Design of a minibinder against a DUF2487 family protein from Thermoflavimicrobium

Target sequence: MGIMRLMDMNTTEWQQFAPYIDTLCIPISSFSLQEKQLNRLQAQRVEQITKRFEKKLMGRVLLLPPISYVGKDSSVFLSYLNEVMTDLSQLSFHYLILVIDGQYKYIEEVDLTHLSFMDSVVHMVPTIEAELDEAAKEEMIDQEIMKLYNKTLKIWQTNI

Starting binder: MTPEELWEAYQEARRRMIEESKEEMKGMSEEEREEFLKEQPEEPAEMRREFDRLLKEVMEKEQ

In silico complex, binder last:
């Protein structure tokens, strides 16, 4: 079974699947090392969601490595994201899917209307509370995957 | 039919197309394969468009 993740695929798979891939998925997540405490739980959740999402739609979605920013200036990060997405919009991809850690509420305001993608999804992943038991946490992850899957199917069928 | 079943059917059709391309490229050099792939732009796009059209029909009936 192949995978369409930029960091994991081999060149032969790319050559075979590239004509079928028209959808980019970009995870946006962060971490914290405040007081040398390793705080990466939400980044791991975004990673789980996007990897399992790509597998459900394998062969049409290309999963890019995550983009993160640990600075405090939201205008700097929004400007950087805009440059990245503008450059990517000039490639042969029709759809852009952003999967964003809910801690980055200001990114939800990103303006995608000037980009040449046919359509896009901005999906905010809510913070999953640590006190929930593991079964409840896994159910919330599954729900986010299905929301993302359904949103993607919707933009695909809308733009025919 | 559900959207998931349609996706599975699309994946099988795509698998067949990829296998046919592999057979046509047997014996080609890397340069020949790159040129062959550049000349094959329409079928993948057509398959995606047909899937999306059928997906619209399926999702309207499911909802």
């Amino acid at each position: 079974m192949g995978i369409m993740r930029l960091m994991d695929m081999n060149t032969t798979e790319w050559q075979q699947f590239a004509p079928y891939i028209d959808t980019l998925c970009i995870p946006i997540s962060s971490f914290s090392l405040q007081e040398k405490q390793l705080n990466r739980l939400q980044a791991q959740r975004v990673e789980q969601i996007t990897k399992r999402f790509e597998k459900k739609l394998m062969g049409r979605v290309l999963l890019l490595p995550p983009i993160s920013y640990v600075g405090k200036d939201s205008s700097v990060f929004l400007s950087y994201l805009n440059e990245v997405m503008t450059d990517l919009s000039q490639l042969s991809f029709h759809y852009l899917i952003l999967v964003i850690d809910g801690q980055y509420k200001y990114i939800e305001e990103v303006d995608l209307t000037h980009l040449s993608f046919m359509d896009s999804v901005v999906h905010m992943v809510p913070t999953i509370e640590a006190e929930l038991d593991e079964a409840a946490k896994e159910e919330m992850i599954d729900q986010e995957i299905m929301k993302l899957y359904n949103k993607t199917l919707k933009i695909w069928q809308t733009n025919i | 039919m559900t959207p998931e079943e349609l996706w599975e059917a699309y994946q099988e059709a795509r698998r067949r197309m990829i296998e046919e391309s592999k057979e046509e490229m047997k014996g080609m050099s890397e340069e020949e394969r790159e040129e062959f792939l550049k000349e094959q732009p329409e079928e993948p796009a057509e398959m995606r468009r047909e899937f999306d059209r059928l997906l619209k029909e399926v999702m309207e009936k499911e909802q």

All structures and outcomes here were computed rather than measured, with each verdict on binding predicted from the score of a modeled interface.

1. The starting binder served as the incumbent, the best design so far, and received two edits: Q to W at position 11 and L to N at position 55. Q11, in helix 1, had grazed target M58, while L55, in helix 2, had rested against target L153 and Q157. The variant scored far below the incumbent and could not be placed reliably on the target. Crowding by tryptophan or the loss of a hydrophobic partner for L153 could have been responsible.

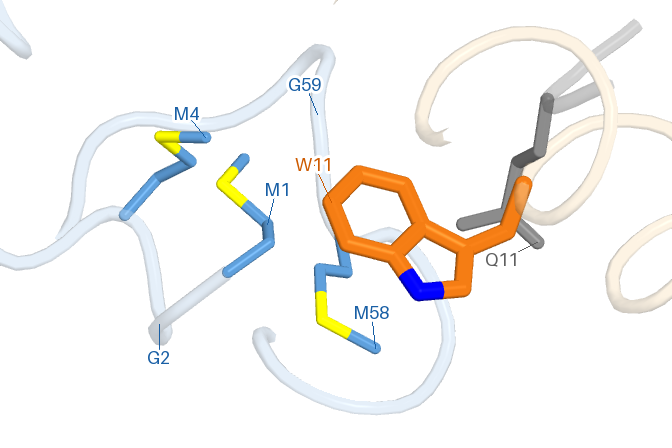
Q to W at position 11 near target M1, M58 and G59, with the old side chain gray, the new one orange and target residues blue. Dashes in these pictures mark polar contacts in a single prediction; some don't hold up in repeat predictions, and the text doesn't count them.

2. The edit was R to M at position 14, in helix 1. R14 had lain against target F17, Y20 and G59 and hydrogen-bonded to the backbone of M58 and G59. Predicted binding was essentially unchanged, and the incumbent stayed. M14 kept the packing without the hydrogen bonds, binder Q11 gained a bond to the M58 backbone, and binder E4 left target Y149. Nonpolar contact, perhaps helped by Q11, seemed sufficient here.

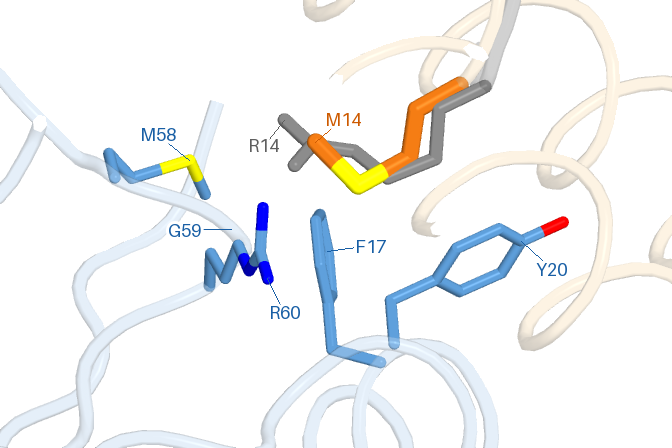
R to M at position 14, with target F17, Y20, M58 and G59.

3. Near the end of helix 2, M to Y at position 59 replaced a residue that had touched target L153 and Q157. The variant scored about level with the incumbent and was not kept. Y59 touched only Q157, while binder F51 picked up L153, which may have offset the loss.

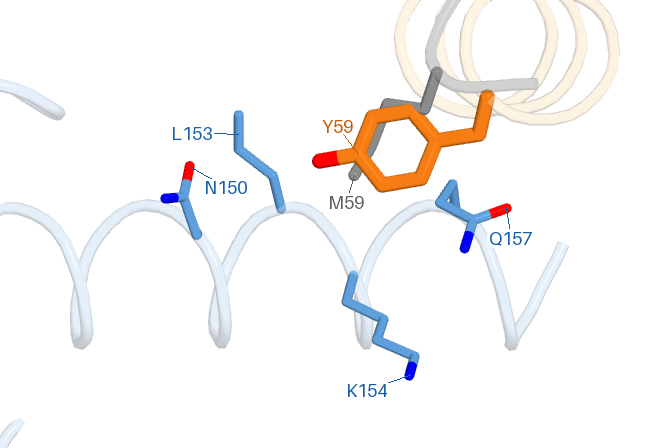
M to Y at position 59, beside target L153 and Q157.

4. Helix 2 received P to V at position 44 and D to W at position 52. P44 had sat against target P19 and Y20; D52 had formed a salt bridge with target R60 and touched W156 and I160. The pair was predicted to impair binding severely, and no dependable complex emerged. Removing the charge partner of R60 was a plausible cause, though this variant could not separate the edits.

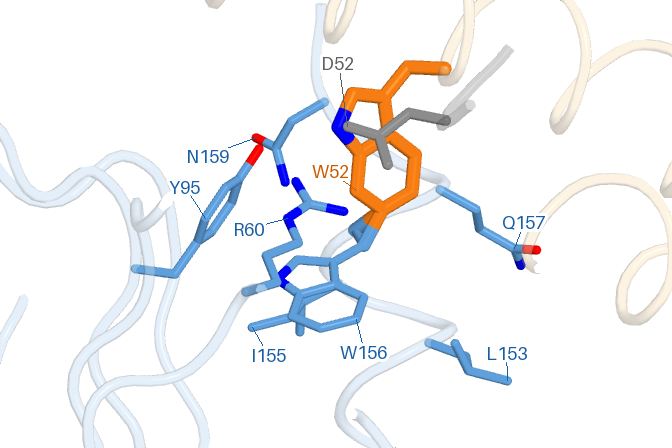
D to W at position 52, among target R60, W156 and Q157.

5. This variant combined Y to F at position 10 with R to Y at position 14, both in helix 1. Y10 had brushed target Y20, and R14 had engaged target F17, Y20, M58 and G59. By the score it was greatly inferior, with no trustworthy binding geometry. A rigid ring may have fitted position 14 less well than flexible arginine or methionine, but the hydroxyl lost at position 10 could also have contributed.

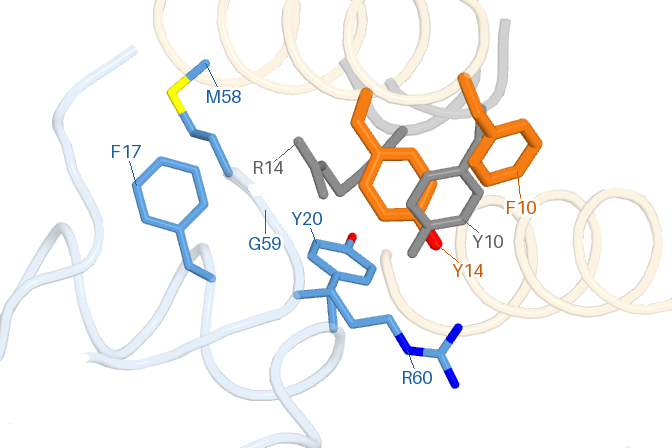
Y to F at position 10 and R to Y at position 14, with target F17, Y20 and G59.

6. In helix 1, M to H at position 17 altered a residue in only faint contact with target Y20. The score hardly moved, so the incumbent stood. H17 packed against Y20 and hydrogen-bonded to it, and binder M47 also reached that ring. The added contacts brought no evident benefit, possibly because the new bond only repaid the cost of removing water from polar groups.

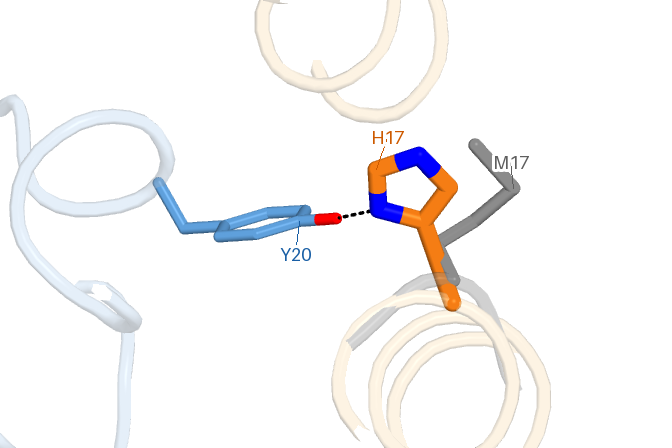
M to H at position 17, next to target Y20.

7. The edits were L to S at position 37 and R to K at position 48, in helix 2. L37 had touched target Q15. R48 had formed a salt bridge with target D22, hydrogen-bonded to the P19 backbone and lain close to the like-charged R60. The variant roughly tied with the incumbent and was set aside. S37 made no lasting contact, while K48 preserved the bridge and the backbone bond and touched target Y20. Lysine apparently could do the work of arginine, and the Q15 contact looked dispensable.

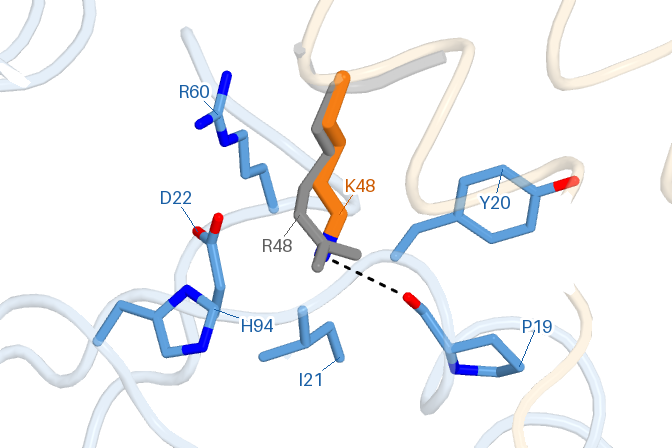
R to K at position 48, with target P19, Y20, D22 and R60.

8. Early in helix 1, E to D at position 4 shortened a side chain that had leaned on target Y149. No real change in binding was predicted, and E4 was retained. D4 kept the contact and added a hydrogen bond to Y149, which suggested that either acid suited this spot.

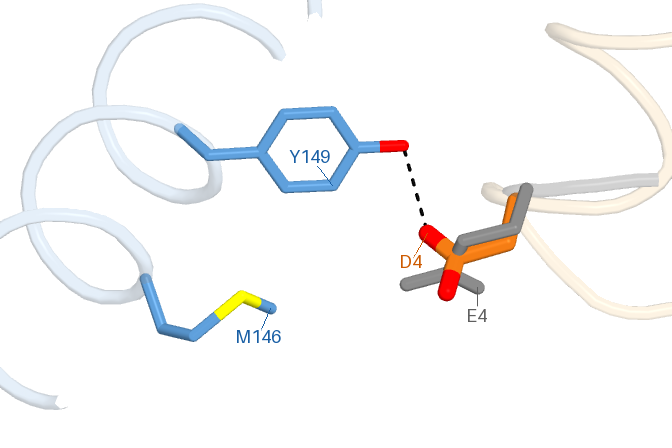
E to D at position 4, near target M146 and Y149.

9. Helix 1 received P to G at position 3 and R to V at position 14. P3 had skimmed target Y149 and L153, while R14 had contacted target F17, Y20, M58 and G59. The variant scored on a par with the incumbent, which stayed. G3 remained marginal, and V14 reached only Y20. Binder E4 gained a salt bridge with target K56, and binder Q11 bonded to the backbone of target K56 and M58, perhaps compensating for the short reach of valine.

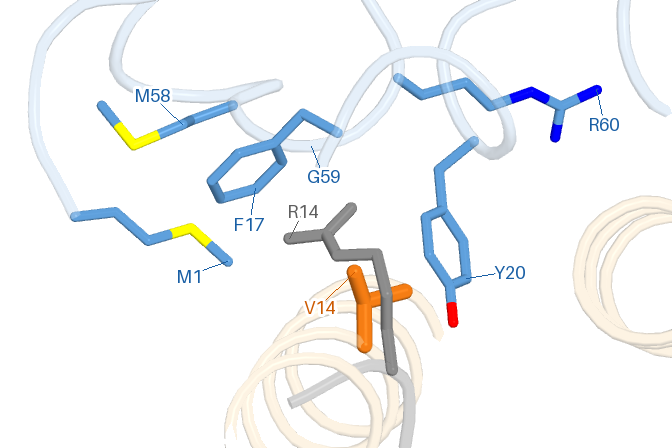
R to V at position 14, with target F17, Y20, M58 and G59.

10. The edit Y to F at position 10 was made alone, removing the hydroxyl from a residue that had lightly touched target Y20. It was predicted to impair binding. F10 had no persistent target contact, although binder R48 gained one with Y20. The hydroxyl evidently mattered, but the contacts did not show why. This edit may therefore have explained part of the drop in variant 5.

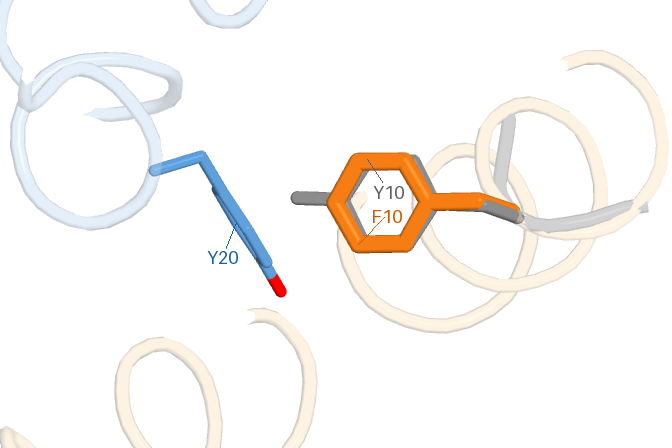
Y to F at position 10, beside target Y20.

11. In helix 2, R to Q at position 48 was paired with F to K at position 51. R48 had bonded to target D22 and the P19 backbone, and F51 had packed against target W156. The result fell far below the incumbent, and its placement on the target was uncertain. Glutamine could not form the salt bridge that lysine had preserved, and K51 put a charge in place of an aromatic ring, near target R60. Either might have sufficed.

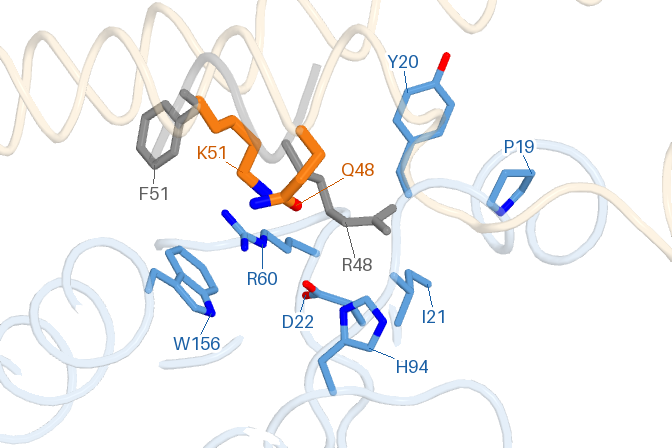
R to Q at position 48 and F to K at position 51, overlaid on the incumbent's pose with target P19, D22, R60 and W156.

12. This variant carried E to V at position 30 and F to W at position 51, both in helix 2. E30 had made no regular target contact, whereas F51 had met target W156. A large loss of binding was predicted, with no reliable model of the complex. The larger ring may have overfilled its space, or valine, a poor helix former, may have disturbed the binder itself.

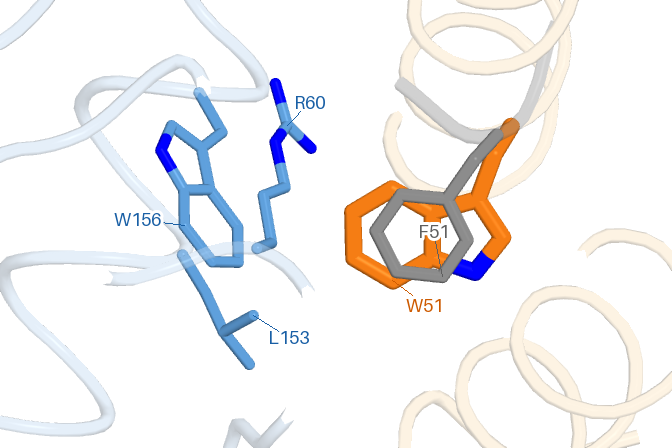
F to W at position 51, among target R60, L153 and W156.

13. A single edit, D to F at position 52, replaced the acid that had paired with target R60 and touched W156 and I160. The variant was far inferior by the score and found no convincing position on the target. Here the loss belonged to position 52 alone. The likely reasons were the missing salt bridge, the added bulk or both, which could also have accounted for variant 4.

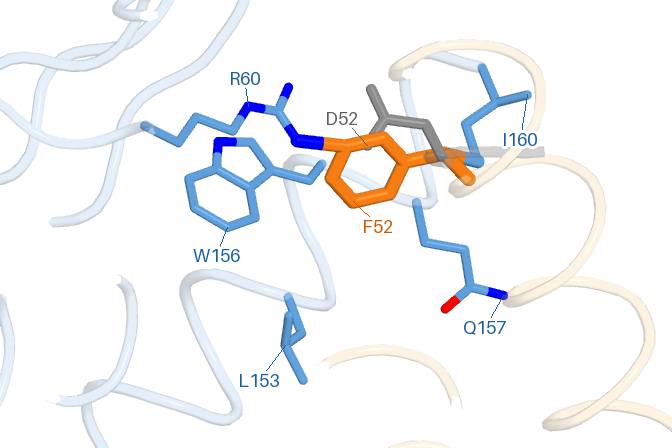
D to F at position 52, with target R60, W156 and I160.

14. The edits were P to G at position 3 and E to Q at position 34. P3 had grazed target Y149 and L153; E34, in helix 2, had had no stable partner on the target. The variant scored below the incumbent. G3 brushed only Y149, Q34 hydrogen-bonded to target Q15, and binder Q11 bonded to the target M58 backbone. However, binder E4 lost target Y149 and binder R14 lost target F17. Lost packing may have outweighed the new bonds, though similar losses had been tolerated earlier, and neither edit was isolated.

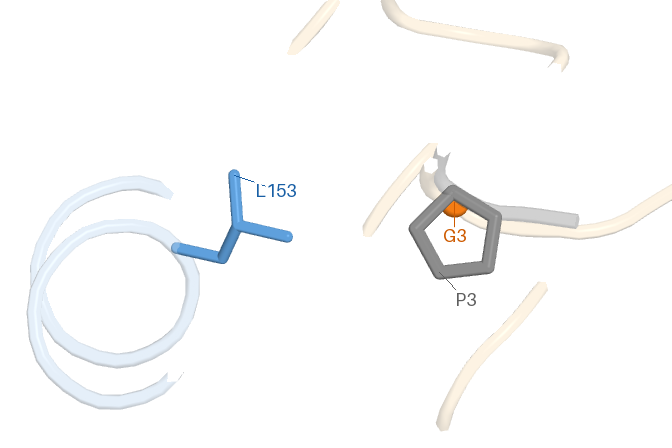
P to G at position 3, near target L153.

15. Helix 2 received F to N at position 51 and M to E at position 59. F51 had lain against target W156, and M59 against target L153 and Q157. Together the edits were predicted to impair binding greatly, leaving no credible bound arrangement. Both put polar groups opposite the largely nonpolar L153 and W156 surface, a probable mismatch that could not be assigned to either alone.

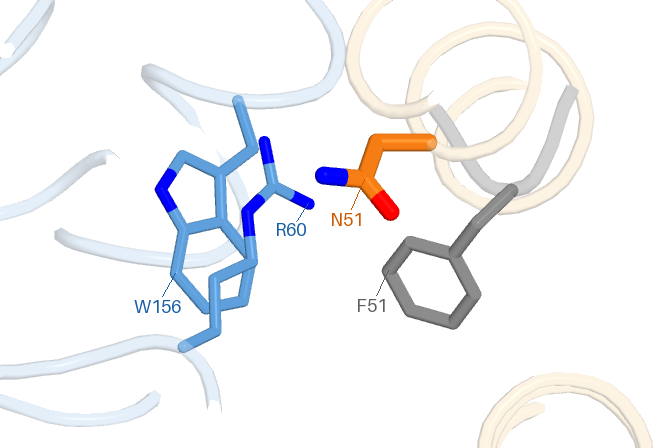
F to N at position 51, overlaid on the incumbent's pose with target R60 and W156.

16. The edit was P to A at position 44, where the helix 2 proline had contacted target P19 and Y20. The variant scored above the incumbent and replaced it, so A44 was carried forward. Alanine kept the same partners, and binder Q11 gained a hydrogen bond to the target M58 backbone. That bond had also appeared in variants that did not improve, so the contacts offered little explanation. Alanine, which favors helices and restores a backbone NH, may have let helix 2 sit more comfortably.

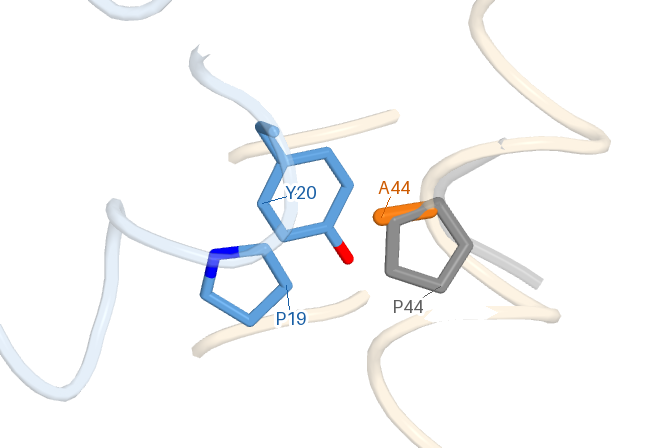
P to A at position 44, against target P19 and Y20.

17. In helix 1, W to Y at position 7 changed a residue that had nestled against target L57, R60 and W156 and hydrogen-bonded to the K56 backbone. By the score, the variant was inferior to the incumbent. Y7 bonded instead to the backbone of L57 and M58 and still touched L57 and W156, but lost R60. The broader indole probably filled this site better.

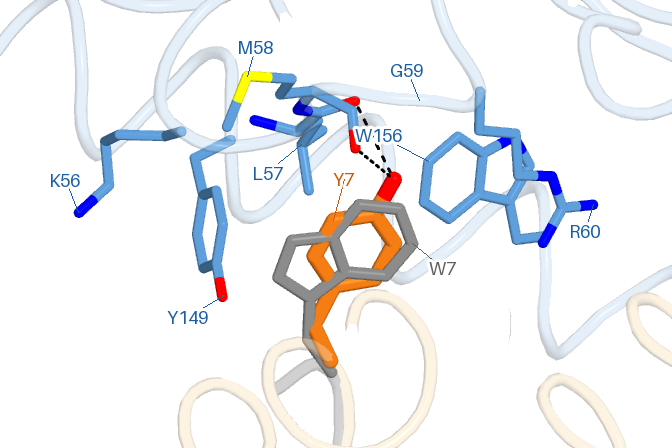
W to Y at position 7, with target K56, L57, M58, R60 and W156.

18. This variant joined M to Y at position 17 with D to W at position 52. M17 had only skimmed target Y20, while D52 had held the salt bridge to target R60 and touched W156 and I160. It scored far below the incumbent and gave no dependable pose. The effect of Y17 was unresolved, but the result matched the other variants with an aromatic ring at position 52.

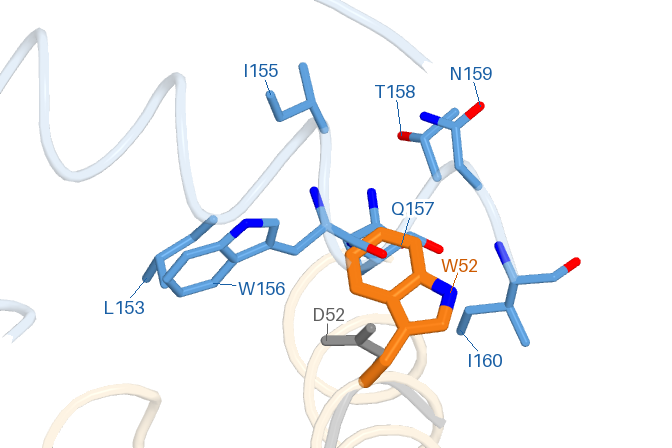
D to W at position 52, overlaid on the incumbent's pose with target W156, Q157 and I160.

19. The edits were R to M at position 14 and M to L at position 47. R14 had packed against target F17, Y20 and G59 and bonded to the M58 and G59 backbone; M47, in helix 2, had scarcely reached Y20. The pair was predicted to improve binding, and the variant became the incumbent. M14 kept the packing, L47 and binder M17 both settled against Y20, and binder R48 gained a hydrogen bond to the Y20 backbone. A fuller nonpolar enclosure of that tyrosine was the likely reason. M14 alone had been neutral on the starting binder, but L47 was never tested separately, so the credit went to the pair.

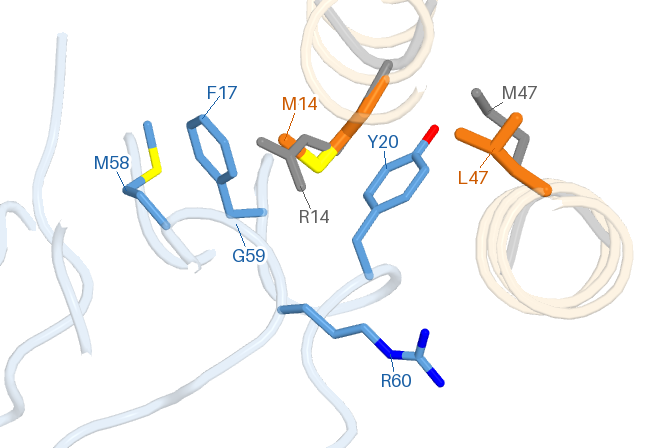
R to M at position 14 and M to L at position 47, with target F17, Y20 and G59.

The best design overall was variant 19, which scored above the starting binder and had a confidently modeled interface. It carried R to M at position 14, P to A at position 44 and M to L at position 47.

Final binder: MTPEELWEAYQEAMRRMIEESKEEMKGMSEEEREEFLKEQPEEAAELRREFDRLLKEVMEKEQ

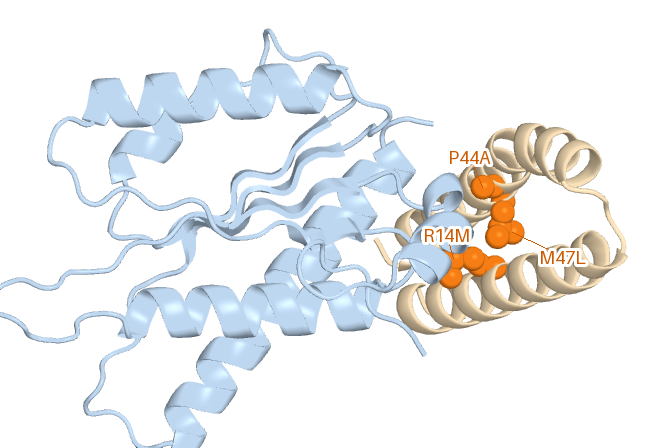
The final complex, with the target pale blue, the binder pale orange and the side chains that differ from the start as orange spheres.

Around target F17, P19 and Y20, the predictions favored nonpolar, helix-friendly side chains: binder M14, M17, I18 and L47, with a small alanine at position 44. Position 14 did not need its charge, whereas position 10 did better with tyrosine than with phenylalanine. Target D22 and R60 appeared to call for opposite charges, supplied by arginine or lysine at binder position 48 and aspartate at position 52. Along target L57, L153 and W156, the favored arrangement was tryptophan at position 7, phenylalanine at position 51 and leucine at position 55, although the evidence for the last two came only from paired edits. Positions 4 and 59 tolerated aspartate and tyrosine, respectively.

The predictions weighed most clearly against an aromatic ring at position 52. They also disfavored the combinations that neutralized position 48, made position 51 or 55 polar, or put a new bulky ring at position 11, 14 or 51. Extra hydrogen bonds were no dependable route to better predicted binding; the best-scoring design kept its salt bridges and aromatic contacts while packing more fully around target Y20.